# Reshaping a minibinder's interface with the pilin PilA

The target is PilA, the major type IV pilin, from Bacteroidota: MKRLNILFLIILFMTACQSGDTEQLVTIGNKYSISLPSFLVKASTTLNEDASLQYLHTWKEFYVIVIDESKSEMQKALEDNNLTETYSNDIKGYSDLLLKGFEQSVSISQKSEIKDTLVNNMPARILTINGTAEGINAFYSIAFIQGKERYYQVMAWTLSSKEYEYKDRMNRIMYSFKEL

The starting binder has 93 residues: MEVRMYEAPFPYPYAFQPNDKVINKELTDDEIEALLRELAEKTSDPEVRAELLRLASERGLKVRFRKRKKGGKDILLIIIRADDGVYVVVVTF

A long binder loop, roughly positions 9 to 19, lies across a largely hydrophobic target sheet (Y63, I136, M155, W157) and reaches the helix carrying L98, G101 and F102. At the edges, the target's acidic E49, D50 and E134 meet basic side chains from the binder's strands. Below, names such as W157 belong to the target unless marked otherwise, and "position" always refers to the binder.

All structures and binding effects here are computed predictions, not experimental measurements.

## 1. Positions 14, 16 and 18

This variant combines Y to F at position 14, F to E at position 16 and P to E at position 18. The tyrosine hydrogen-bonds to E134, the phenylalanine lies against L98 and F102, and the proline touches E69 and M74. The variant is predicted to lose much of its affinity. No reliable pose emerges, but two new acids beside hydrophobic surface and E69 are plausible culprits.

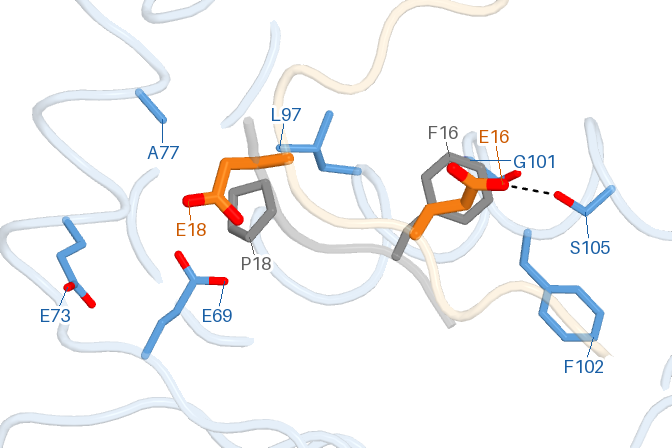
P to E at position 18 and F to E at position 16 near E69 and F102, with old side chains gray, new ones orange and target residues blue. In every panel, a dashed line is a polar contact in that particular model; a bond that most other predictions lack is treated as absent in the text.

## 2. Positions 16 and 22

F to T at position 16 shrinks the side chain facing the helix, while V to Q at position 22 replaces one that grazes Q104 and S105. The pair is expected to leave affinity about intact, and the starting design stays the current lead. Threonine hydrogen-bonds to the L98 backbone and glutamine to S105, perhaps offsetting lost aromatic packing.

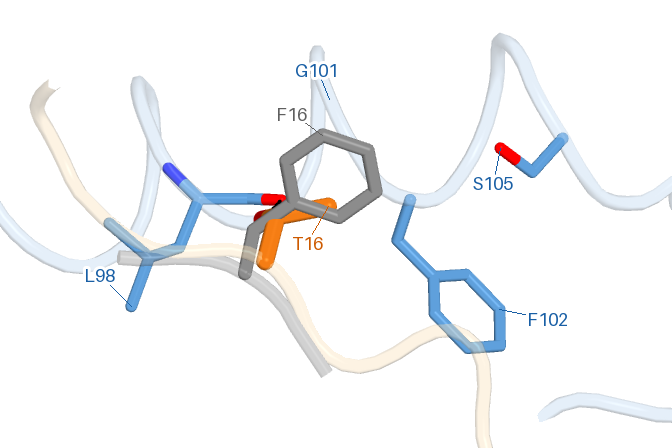
F to T at position 16, beside L98, G101 and F102.

## 3. Positions 6 and 9

Y to L at position 6 alters a contact with T46, and P to F at position 9 alters contacts with L47 and Y63. Given both, the model expects diminished binding. The pose is too uncertain for contacts to explain why.

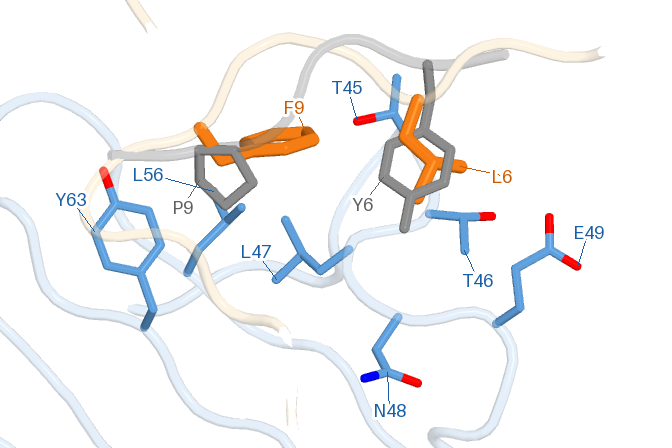
Y to L at position 6 and P to F at position 9, near T46, L47 and Y63.

## 4. Position 22

V to L at position 22 lengthens the side chain skimming Q104 and S105. Predicted binding holds steady, and the valine stays. Leucine rests against Q104, apparently too peripheral a contact to matter much.

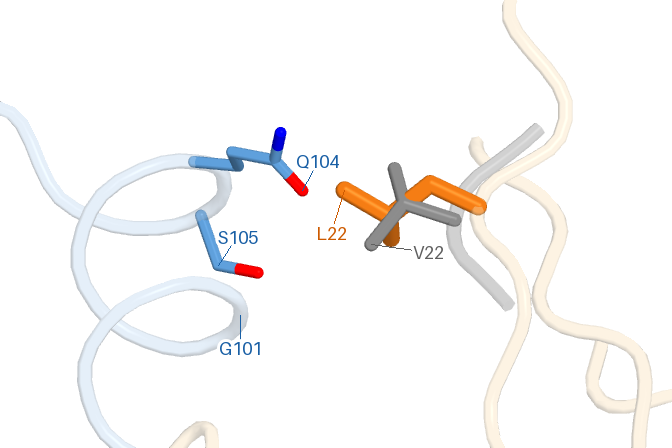
V to L at position 22, beside Q104 and S105.

## 5. Position 17

Q to T at position 17 shortens a residue lying against D50. The variant is predicted to gain affinity and becomes the current lead. Threonine still touches D50, and the binder's D20 now sits near that like charge, so contacts do not explain the gain. The β-branched side chain may stiffen the loop.

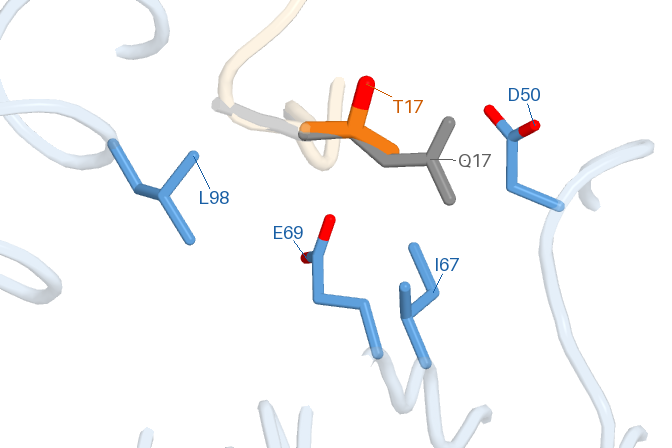
Q to T at position 17, near D50, I67 and E69.

## 6. Position 11

P to D at position 11 replaces a ring nestled among I136, A138 and W157, with a backbone hydrogen bond to W157. This replacement is expected to lower affinity. Aspartate only brushes L47 and W157, probably because this hydrophobic patch cannot repay the cost of desolvating a charge.

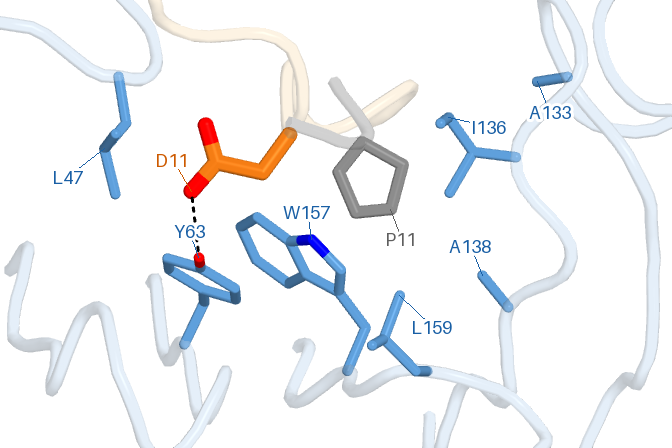
P to D at position 11, among I136, A138 and W157.

## 7. Position 15

A to Q at position 15 enlarges a residue touching M155. Given this replacement, the model expects weaker binding. Glutamine reaches I67 and hydrogen-bonds to Q153, but position 14 loses V106 and position 22 loses Q104. The bulk seems to displace other parts of the loop.

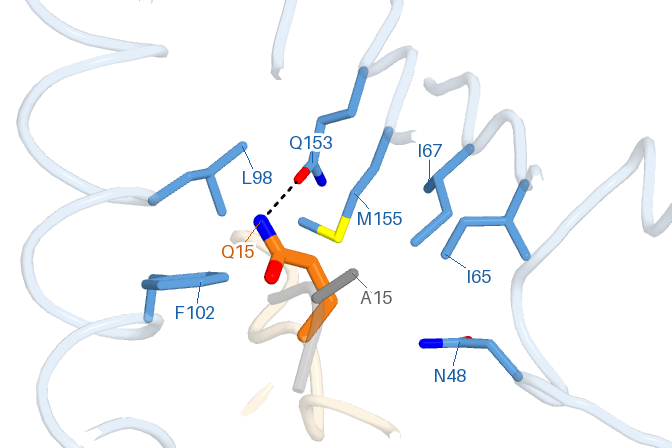
A to Q at position 15, near I67, Q153 and M155.

## 8. Positions 15 and 16

A to V at position 15, over M155, accompanies F to Y at position 16, against L98, G101 and F102. Modelled binding deteriorates. Valine adds I65 and I67, but tyrosine retains only G101 and loses the backbone hydrogen bond to Q153. Either enlargement could be unseating this segment.

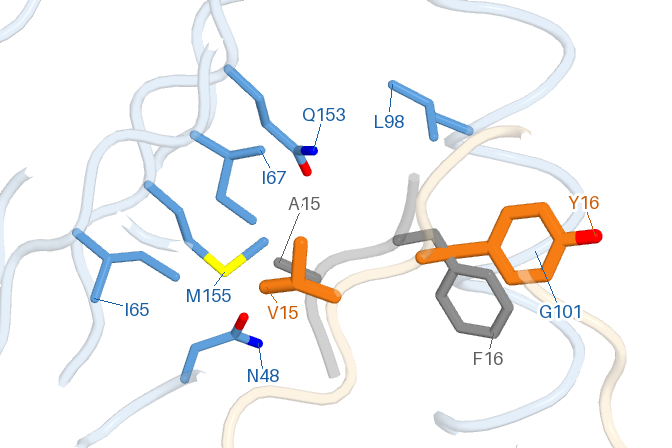
A to V at position 15 and F to Y at position 16, near I65, G101 and Q153.

## 9. Positions 14, 18 and 21

The replacements are Y to N at position 14, P to A at position 18 and K to V at position 21. Tyrosine hydrogen-bonds to E134, proline contacts E69, M74, Y94 and L98, and lysine hydrogen-bonds to N81. The variant is predicted to gain substantial affinity and becomes the current lead.

Asparagine keeps the E134 bond and touches F102, while valine nearly leaves N81. Alanine makes a backbone hydrogen bond to E69, presumably through the amide hydrogen that proline lacks. That is an attractive explanation, though no replacement is tested alone.

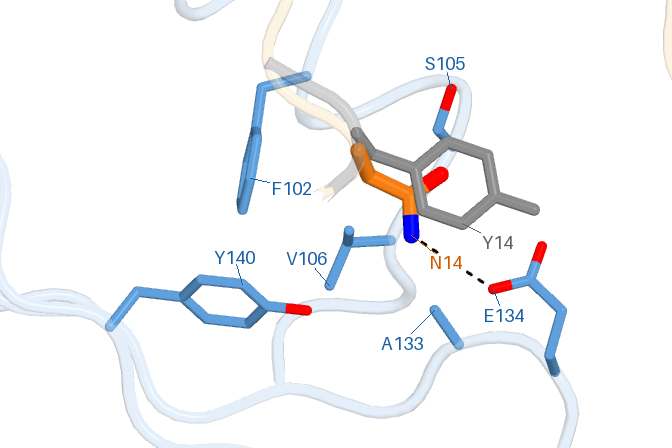
Y to N at position 14, near F102, S105 and E134.

## 10. Positions 13 and 17

P to Y at position 13 replaces a ring resting on W157, and T to N at position 17 a residue touching D50, I67 and E69. Together they are expected to lower affinity sharply. Tyrosine turns toward L47 and N48, asparagine hydrogen-bonds to D50, and position 14 loses its E134 bond. The new contacts seem poor compensation for leaving W157 and E134.

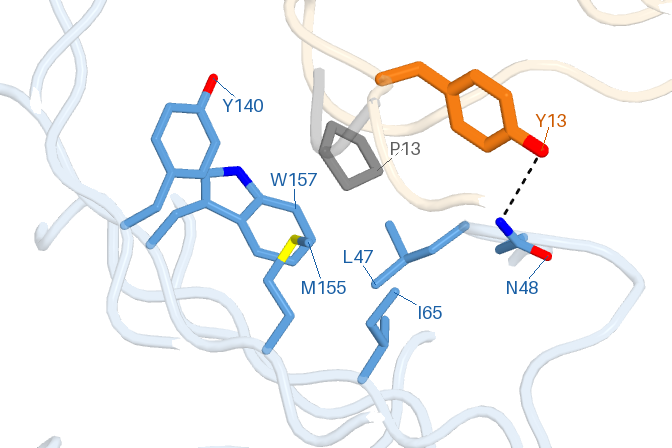
P to Y at position 13, near L47, N48 and W157.

## 11. Positions 6, 8 and 9

Here Y to R at position 6 joins A to G at position 8 and P to Y at position 9. The old tyrosine contacts T46 and E49, alanine grazes T46, and proline touches L47. Given all three, the model expects greatly diminished binding. Arginine pairs with E49 and the new tyrosine meets Y63, but position 11 loses I136 and its W157 hydrogen bond. Adding glycine while removing proline may loosen the loop's entrance.

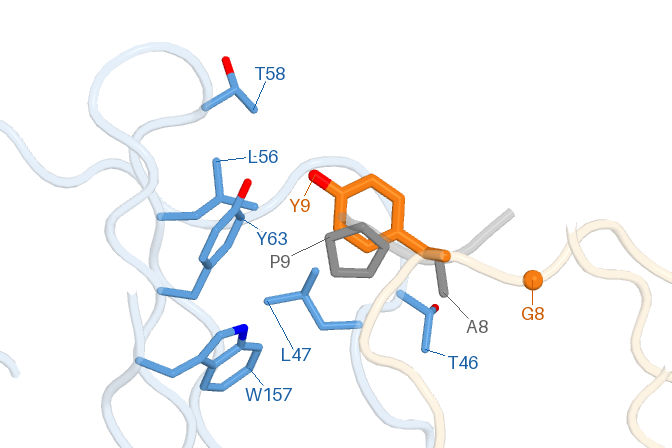
A to G at position 8 and P to Y at position 9, near T46, L47 and Y63.

## 12. Positions 18 and 81

A to F at position 18 changes the residue bonded to E69, and R to D at position 81 changes one bonded to the E134 backbone. Computed binding deteriorates markedly. Phenylalanine touches more surface but loses the E69 hydrogen bond. Aspartate likely repels E134, whose bond to position 14 also disappears.

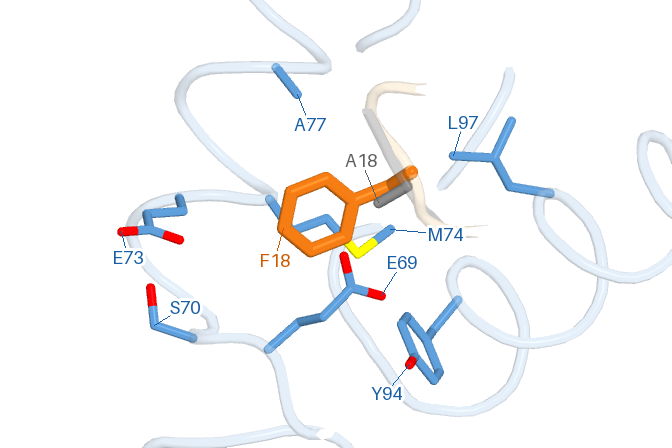
A to F at position 18, near E69, M74 and Y94.

## 13. Positions 13 and 15

P to G at position 13 and A to P at position 15 alter the contacts with W157 and M155, respectively. The variant is predicted to lose affinity. The new proline adds I65 and I67, but glycine hardly reaches W157. Lost packing or altered backbone geometry could be responsible.

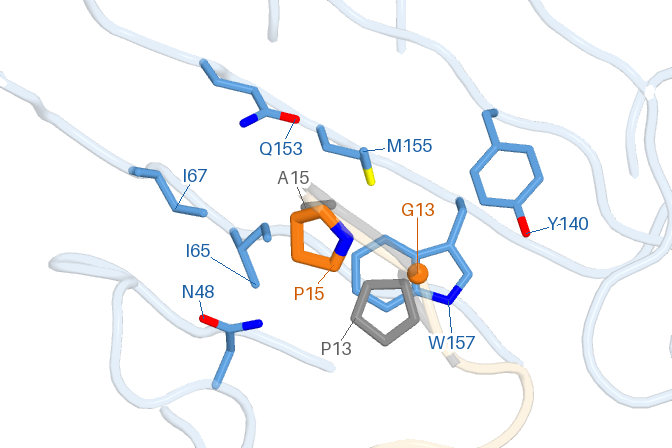
P to G at position 13 and A to P at position 15, near I65, M155 and W157.

## 14. Positions 10 and 19

F to W at position 10 enlarges the ring on I136, and N to G at position 19 removes a side chain skimming E69, E73 and A77. The pair is expected to raise affinity and is carried into the current lead. Tryptophan keeps I136 and hydrogen-bonds to the E134 backbone, which a phenyl ring cannot do. Glycine makes little contact but might ease the loop's turn, so either could contribute.

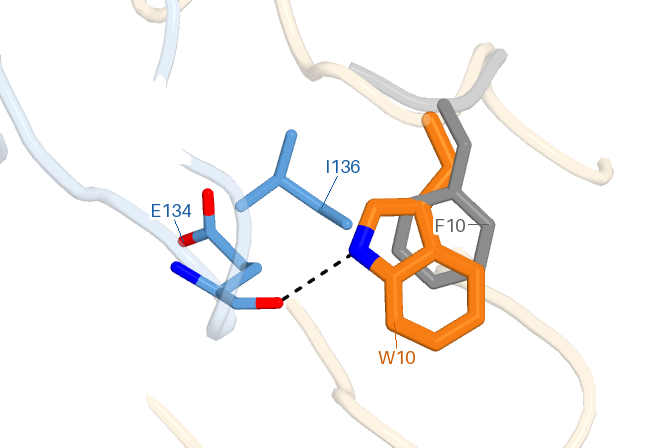
F to W at position 10, beside E134 and I136.

## 15. Positions 16, 17 and 70

This variant has F to Y at position 16, T to H at position 17 and K to R at position 70. Phenylalanine contacts L98, G101 and F102, threonine touches D50 and E69, and lysine pairs with D50. Given these replacements, the model expects much weaker binding. Tyrosine hydrogen-bonds to G101 and S105 but leaves L98, histidine keeps threonine's partners, and arginine makes no lasting contact. Losing the salt bridge and the favorable threonine may both hurt.

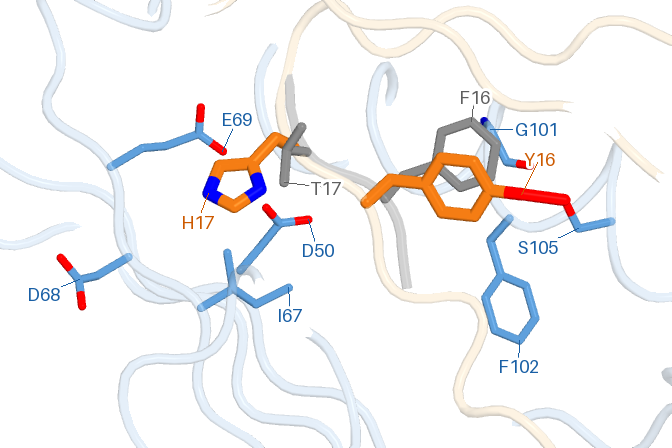
F to Y at position 16 and T to H at position 17, near D50, G101 and S105.

## 16. Positions 66 and 68

R to N at position 66 replaces an arginine grazing S105, and R to W at position 68 replaces one bridging E49 and D50. Predicted binding deteriorates severely. The pose shifts, with asparagine bonding to D50 and tryptophan lying on E49. Removing two positive charges near this acidic edge is the likely cost.

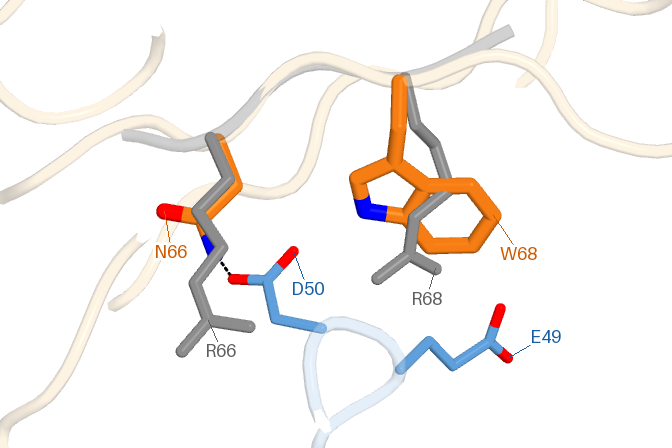
R to N at position 66 and R to W at position 68 near E49 and D50, with the old binder laid onto the new pose.

## 17. Positions 10, 13 and 18

W to F at position 10 comes with P to L at position 13 and A to F at position 18. Tryptophan contacts E134 and I136, proline W157, and alanine E69 and M74. The variant is predicted to lose a great deal of affinity. Position 10 loses its hydrogen bond and leucine leaves W157. Position 18 keeps its E69 bond and packs more widely, apparently without making up for those losses.

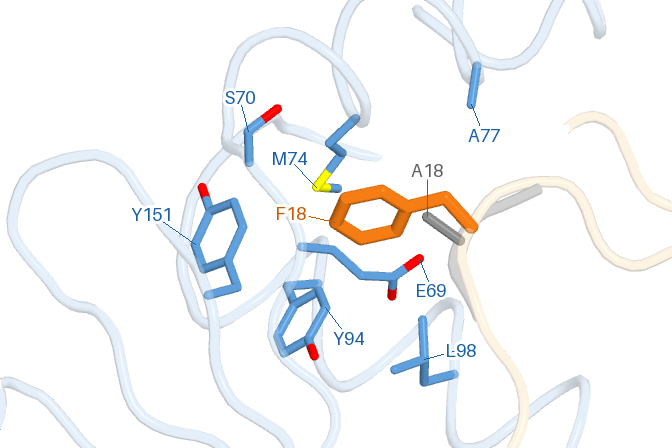
A to F at position 18, near E69, M74, Y94 and L98.

## What PilA wants from a binder

The best design is variant 14, predicted to bind far better than the start: MEVRMYEAPWPYPNAFTAGDVVINKELTDDEIEALLRELAEKTSDPEVRAELLRLASERGLKVRFRKRKKGGKDILLIIIRADDGVYVVVVTF

It carries the binder residues W10, N14, T17, A18, G19 and V21, accumulated from variants 5, 9 and 14.

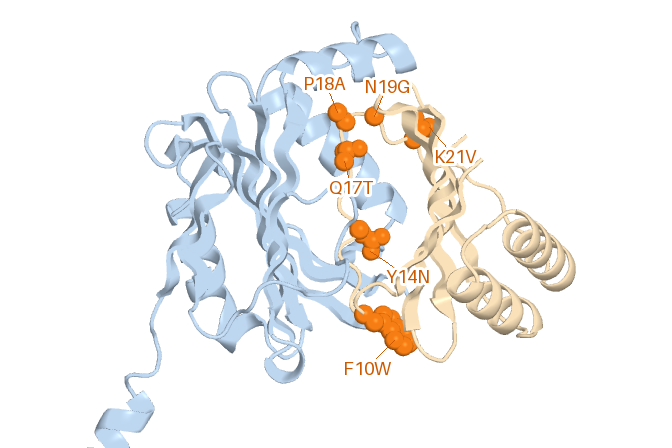
The final complex, with the target pale blue, the binder pale orange and side chains that differ from the start as orange spheres.

The predictions favor a compact loop seated closely on the hydrophobic sheet, with prolines at positions 9, 11 and 13 and alanine at 15. They prefer threonine at 17, the only gain traced to a single replacement. With less certainty about individual credit, they favor tryptophan at 10 and asparagine at 14 to hydrogen-bond with E134, and alanine at 18 to offer its backbone to E69. Phenylalanine suits position 16, although threonine is tolerated alongside glutamine at 22, itself a permissive position.

Around the loop, the predictions favor keeping tyrosine at position 6 and basic side chains at 64 and 81 for E134, and at 68 and 70 for the E49 and D50 edge. They disfavor acids facing hydrophobic or acidic surface, and every variant with a larger residue at 13 or 15, tyrosine at 16 or phenylalanine at 18 fares worse. Extra local contacts seem to be worth little when they unseat the rest of the loop.